The target is a lectin from Polyandrocarpa misakiensis.

Target sequence: MDYEILFSDETMNYADAGTYCQSRGMALVSSAMRDSTMVKAILAFTEVKGHDYWVGADNLQDGAYNFLWNDGVSLPTDSDLWSPNEPSNPQSWQLCVQIWSKYNLLDDVGCGGARRVICEKELDD

Starting binder sequence: NRPRKLIIVMPGDAEDYKSIKVPGVRPAPAPGGLLAFHFTFDETFDERAAEFARQFRAILERLRQ

Predicted complex (target, then binder):
Amino acid sequence: MDYEILFSDETMNYADAGTYCQSRGMALVSSAMRDSTMVKAILAFTEVKGHDYWVGADNLQDGAYNFLWNDGVSLPTDSDLWSPNEPSNPQSWQLCVQIWSKYNLLDDVGCGGARRVICEKELDD
Amino acid sequence: NRPRKLIIVMPGDAEDYKSIKVPGVRPAPAPGGLLAFHFTFDETFDERAAEFARQFRAILERLRQ
Repeated sequence: MDYEILFSDETMNYADAGTYCQSRGMALVSSAMRDSTMVKAILAFTEVKGHDYWVGADNLQDGAYNFLWNDGVSLPTDSDLWSPNEPSNPQSWQLCVQIWSKYNLLDDVGCGGARRVICEKELDD
Repeated sequence: NRPRKLIIVMPGDAEDYKSIKVPGVRPAPAPGGLLAFHFTFDETFDERAAEFARQFRAILERLRQ
């Protein structure tokens, strides 16, 4: 699968990040993060930028450590994408997933904070 | 058969990044005054991505002044 990936400089909360991507015919980055080639490219950019970015994953449906990518695929707690010792917010509900600049890997945080945005769109052949 | 493609779009002026010289990576203007980087993937991608990151970081440091 080929991708177009949009990085914002603007920060916004998780819900607004979803709307930001959708208004552009895109979605918060999800399937690209599971692609071993594309995720390397995305993380190279976030590493250089040095900022926190929303990705399209949250536990809003089932709570606790039940994270789902916005396209409905599970984000397992043992994924190599998580920062060391993450996810770490036990018994918390309403958590959203960011790329955390400290480790350049995933972290679970409250959904109301402001972060930059990464949108994805699958490209046709 | 065809190499995979990635287009990275972000705020920025393509003129600021035209000094980037990495095979299979091409900066270009994009609609709305944005900057696009076009990547193609093959077995050398990891080396090319690392070199791109070095050149890209250097440009960002100059622009931060």

The structures and changes in binding described here all come from computation, and none was measured.

What does I8W do to the binder's first strand, where Ile8 touches target Ile5, Phe7 and Phe45? Predicted affinity falls. Trp8 keeps those partners and adds target Ala41, but binder Phe37 and Phe39 lose target Phe45, and binder Met10 loses target Lys49. The large ring probably crowds its neighbours away.

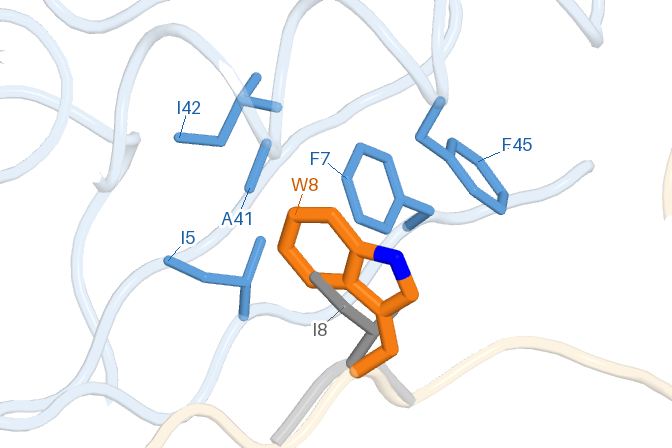
I8W near target Ile5, Phe7, Ala41 and Phe45, with the old side chain gray, the new one orange and target residues blue. These views use one predicted model apiece and draw its polar contacts as dashes; the text follows the consensus of the predictions, so the two can differ.

How does V9M fare, given that binder Val9 rests against target Glu4 and Leu6 and forms backbone hydrogen bonds with target Ile5 and Phe7? The prediction is about level, so the start remains the running best. Met9 keeps the same contacts, and binder Leu34 now meets target Leu6. The site seems to accept a longer side chain without rewarding it.

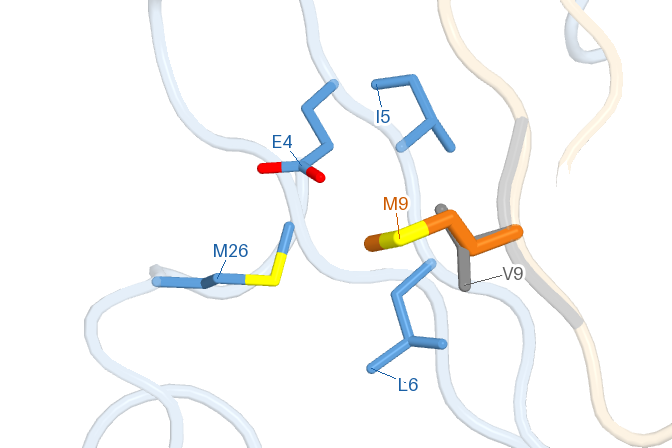
V9M beside target Glu4, Ile5 and Leu6.

What follows from L6F, which replaces a first-strand leucine lying against target Tyr3, Ile5 and Met38? By the model, this mutant is about as likely to bind, and it is not kept. Binder Phe6 touches target Met38 and Ala41, while binder Lys5 loses its backbone hydrogen bond to target Tyr3. The gains and losses may cancel.

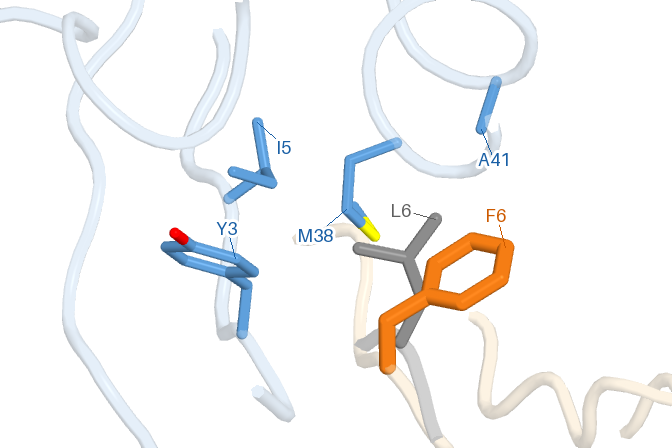
L6F among target Tyr3, Ile5, Met38 and Ala41.

What if V9E and F52I come together, changing the strand valine beside target Glu4 and Leu6 and a helix phenylalanine on target Phe45? The mutant comes out behind in the prediction. Both new residues keep those partners, but Glu9 puts a negative charge close to target Glu4. Repulsion is a plausible cause, though it cannot be separated from the loss of the ring at binder position 52.

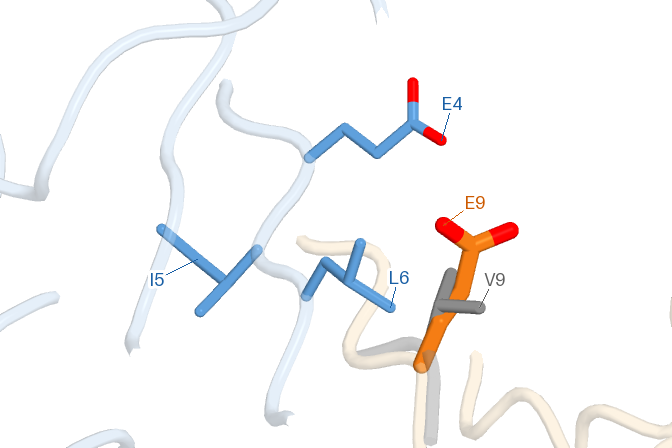
V9E next to target Glu4, Ile5 and Leu6.

How does I8V with A49F compare, when binder Ile8 touches target Ile5, Phe7 and Phe45, and Ala49 in the binder's helix has no lasting contact? Predicted affinity rises, and both swaps enter the running best. Val8 retains target Phe7 and Phe45, while Phe49 reaches Ala41, Ala44 and Phe45 on the target's helix. The ring may cover unused hydrophobic surface while valine leaves it room, but neither swap is tested alone.

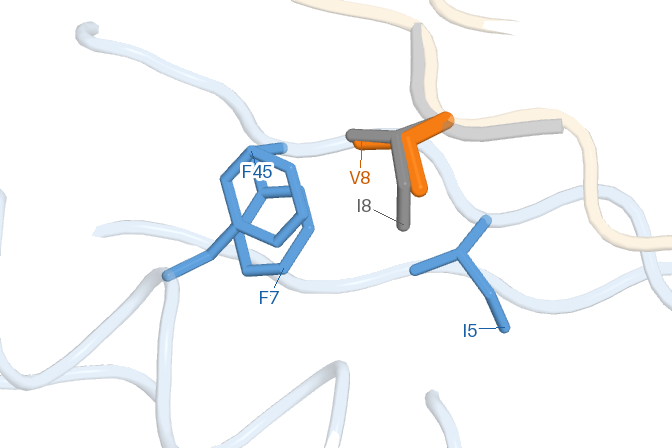
I8V with target Ile5, Phe7 and Phe45.

What happens with V8L and V9L, which lengthen the binder valines facing target Phe7 and Phe45 on one side of the strand and target Glu4 and Leu6 on the other? The model makes this mutant less likely to bind. The leucines keep those partners, but binder Met10 loses target Phe7, and binder Phe37 and Phe39 lose target Phe45. The resemblance to I8W suggests crowding at position 8, although Leu9 may contribute.

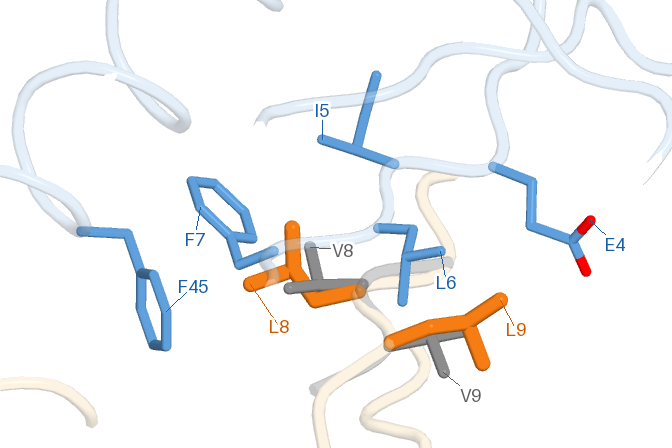
V8L and V9L near target Glu4, Leu6, Phe7 and Phe45.

Where do V9I and D13N leave the binder, whose Val9 touches target Glu4 and Leu6 and whose loop residue Asp13 has no consistent partner? Predicted affinity hardly moves, and neither swap is carried forward. Ile9 reproduces valine's contacts, and Asn13 finds no partner either. Both isoleucine and valine branch close to the backbone and suit strands, which may explain the tolerance.

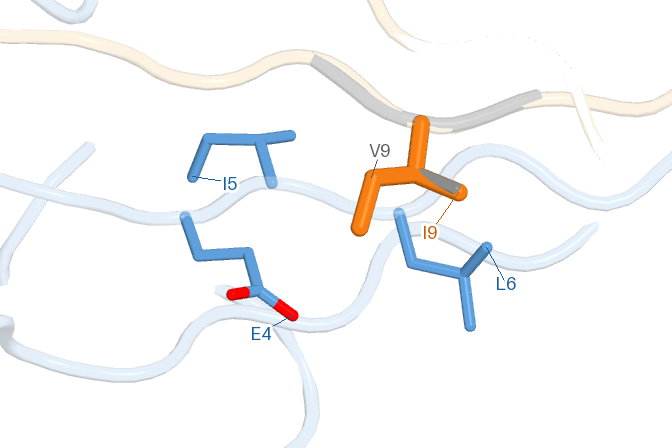
V9I alongside target Glu4, Ile5 and Leu6.

What comes of I7F, where binder Ile7 pairs its backbone with target Tyr3 and Ile5 and leans on target Glu4 and Leu123? In the prediction, it falls behind the running best. Binder Phe7 keeps all these contacts, while binder Phe37 loses target Phe45. The contacts offer little explanation, though a branched side chain may support this strand better.

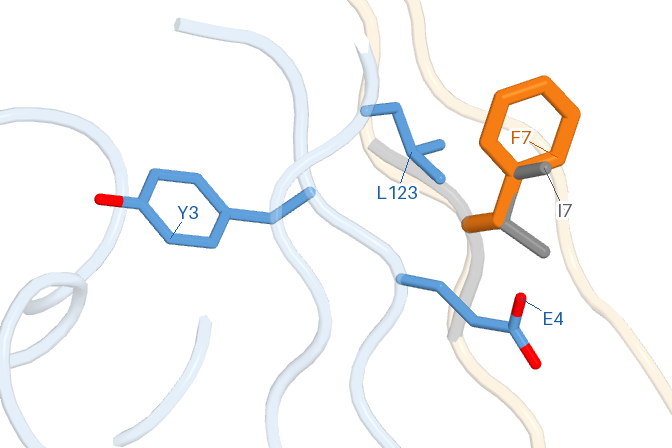
I7F near target Tyr3, Glu4 and Leu123.

What is the effect of F39Y, which adds a hydroxyl to a ring in the binder's third strand that touches target Phe45? Predicted affinity falls. Tyr39 still meets the same residue, so the contacts do not show why. One possibility is that the hydroxyl sheds water in a hydrophobic spot without gaining a hydrogen bond in return.

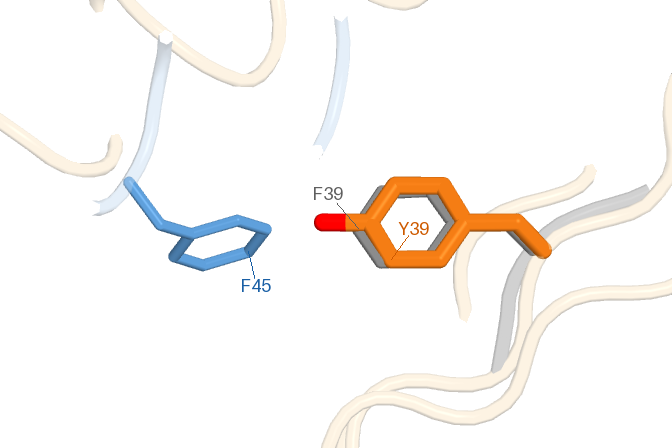
F39Y beside target Phe45.

How much does R4L matter, given that Arg4 in the binder's first strand forms a salt bridge with target Asp35 and a hydrogen bond to the backbone of target Met1? The mutant comes out roughly even in the prediction, and arginine stays. Leu4 trades both interactions for simple contact with target Met1. Those polar links may be worth little because water competes for them.

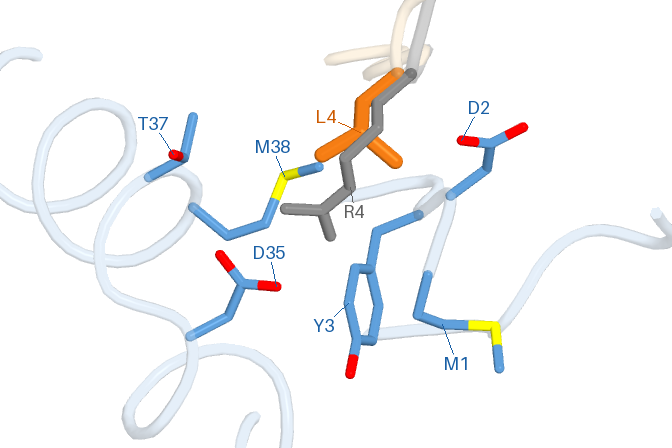
R4L near target Met1, Asp2 and Asp35.

What about P11Y with R64W, replacing a loop proline against target Asp9 and a helix arginine that only grazes target Val48 and Lys49? This mutant is less likely to bind, by the model. Tyr11 touches target Ser8, Asp9 and Glu10 and hydrogen bonds to the last, while Trp64 has no lasting contact. Losing proline's rigidity or arginine's charge might outweigh the added contacts, but the pair leaves the cause open.

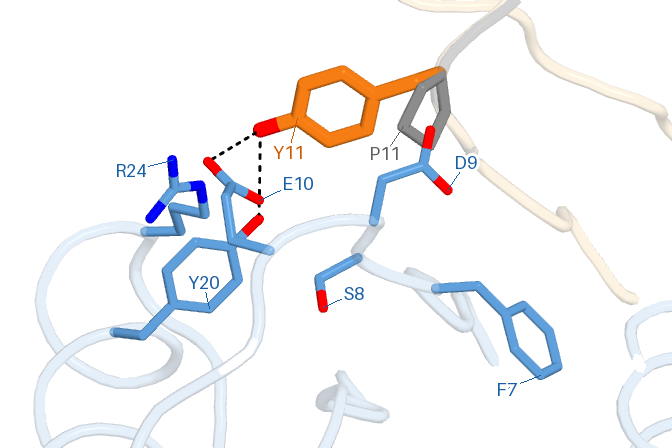
P11Y with target Ser8, Asp9 and Glu10.

What do L6Q and I7N do together, when binder Leu6 touches target Tyr3, Ile5 and Met38, and binder Ile7 lies against target Glu4 and Leu123? Predicted affinity falls sharply. Gln6 hydrogen bonds to the backbone of target Met1 and Tyr3, and Asn7 to target Glu4, but their packing against target Tyr3, Ile5 and Leu123 is gone. Binder Lys5 also loses its backbone bond to target Tyr3. The new polar bonds probably cannot repay the lost hydrophobic burial.

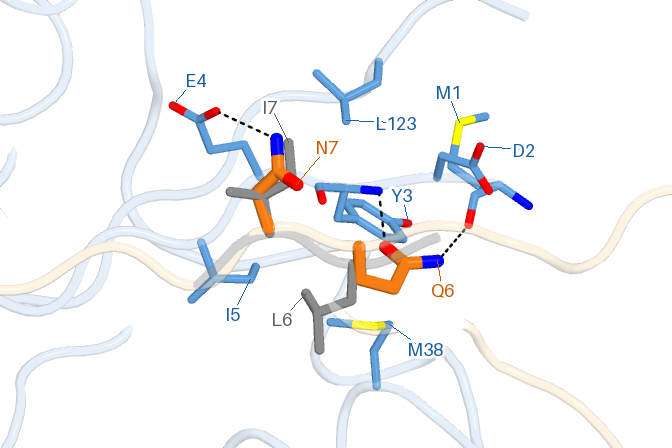
L6Q and I7N among target Met1, Tyr3, Glu4, Met38 and Leu123.

And how does L6V fare, shortening that same binder leucine beside target Tyr3, Ile5 and Met38? It comes out behind in the prediction. Val6 keeps these partners, but binder Lys5 loses its bond to target Tyr3, binder Met10 leaves target Phe7, and binder Phe49 leaves target Ala41. Phenylalanine was tolerated here despite losing the same bond, so valine may simply be too small to fill the space.

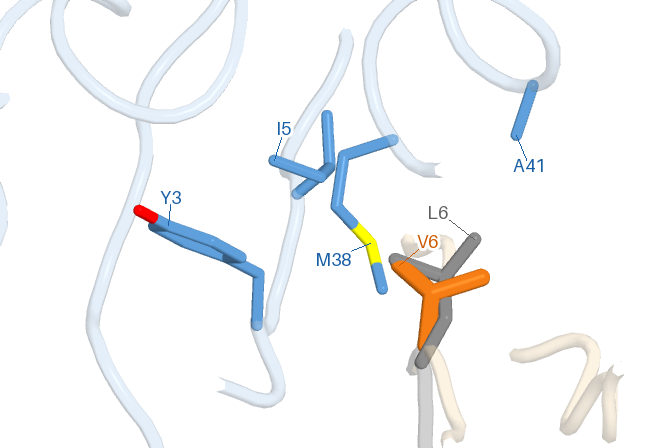
L6V near target Tyr3, Ile5, Met38 and Ala41.

What happens when A53M lengthens an alanine in the binder's helix that has no regular contact with the target? Predicted affinity rises, and the swap joins I8V and A49F in the running best. Met53 lies across target Ala44, Phe45 and Val48. Binder Arg57 also gains a salt bridge to target Glu47, and binder Arg64 a hydrogen bond to the backbone of target Val48. Methionine probably fills a hydrophobic gap between the helices.

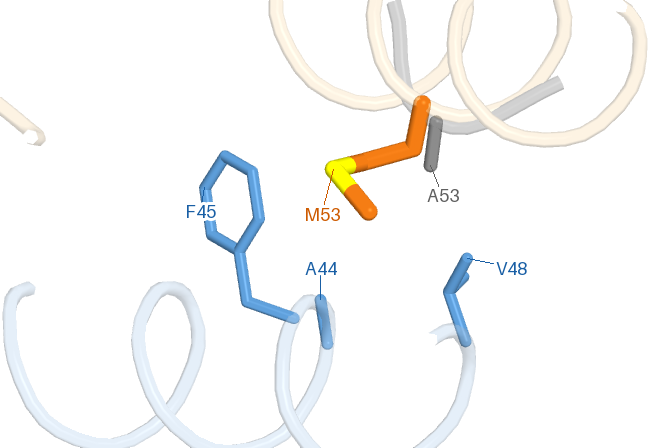
A53M facing target Ala44, Phe45 and Val48.

How does M53I compare, putting a branched side chain where binder Met53 meets target Ala44, Phe45 and Val48? The model finds it about equally likely to bind, so methionine remains. Ile53 keeps target Ala44 and Val48 but misses Phe45, and binder Arg64 loses its bond to target Val48. Covering that alanine and valine may matter more than the exact shape that does it.

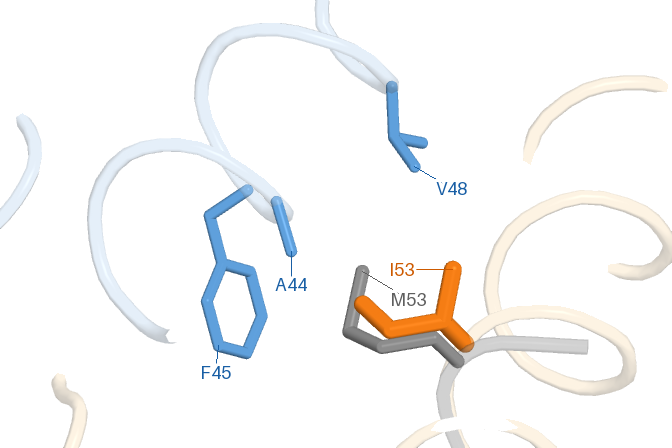
M53I beside target Ala44, Phe45 and Val48.

What does P11L do alone, now that binder Pro11 touches target Ser8 and Asp9? The prediction puts it behind the running best. Leu11 touches target Leu6, Ser8 and Tyr20 and adds a backbone hydrogen bond to target Phe7. These gains do not explain the result. As with P11Y, removing proline may leave the loop more flexible and costlier to hold in place.

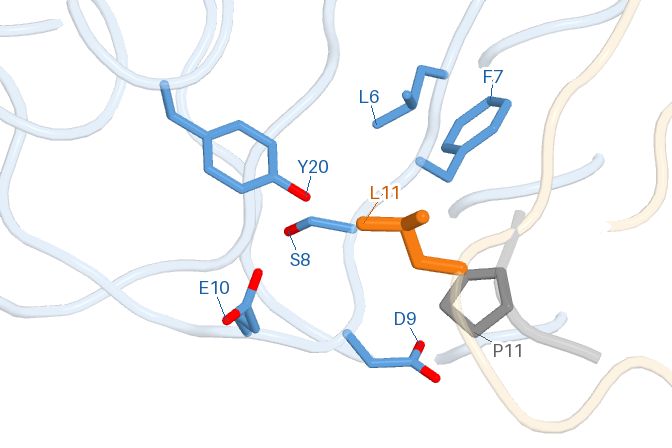
P11L among target Leu6, Phe7, Ser8, Asp9 and Tyr20.

What follows from F41V, which shrinks a residue in the binder's third strand that rests on target Thr37 and Met38? By the model, this mutant is more likely to bind, and it becomes the running best. Val41 only brushes target Thr37, which the binder's own Phe45 now touches, and binder Leu6 loses target Ile5. The contacts give no clear reason, though removing the ring might let nearby side chains settle with less strain.

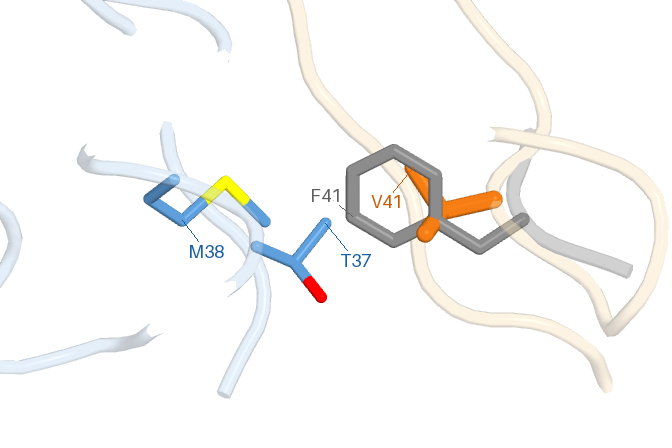
F41V near target Thr37 and Met38.

The best design overall carries I8V, F41V, A49F and A53M. It comes out far ahead of the start in the prediction, and its interface is modelled with confidence.

Final binder sequence: NRPRKLIVVMPGDAEDYKSIKVPGVRPAPAPGGLLAFHFTVDETFDERFAEFMRQFRAILERLRQ

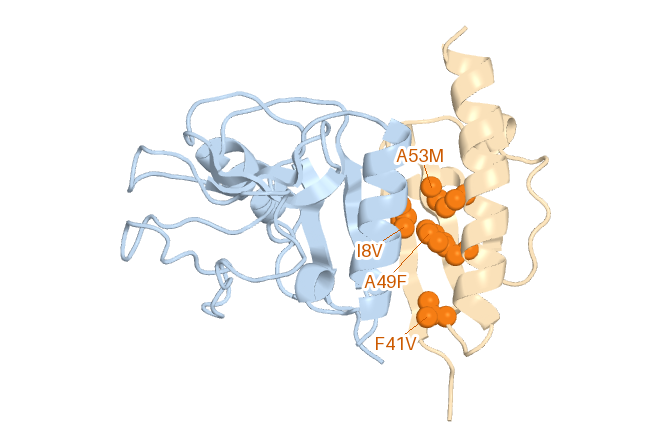
The whole final complex, with the target pale blue, the binder pale orange and the side chains that differ from the start as orange spheres.

The predictions favor a binder that pairs a strand with the backbone of target Tyr3, Ile5 and Phe7, here through binder positions 5, 7 and 9. Along that strand, they favor a hydrophobic residue at least as large as leucine at 6, isoleucine at 7, a compact side chain such as valine at 8, and valine, isoleucine or methionine at 9. Binder Met10 then reaches target Phe7 and Phe45, and proline is preferred at binder position 11.

They also favor hydrophobic cover for the target's helix at Ala41, Ala44, Phe45 and Val48. The binder supplies it with phenylalanines at 39, 49, 52 and 56 and methionine or isoleucine at 53, while position 41 does better with valine than with phenylalanine. The salt bridge from binder Arg4 appears dispensable.

On the binder, the predictions argue against large rings at 7 and 8, a hydroxyl at 39 and the loss of Pro11. Paired swaps also cast doubt on polar residues at 6 and 7 and on a negative charge at 9, next to target Glu4. Added contacts alone are a poor guide: predicted affinity here seems to depend on hydrophobic side chains that fit the available space without crowding their neighbours.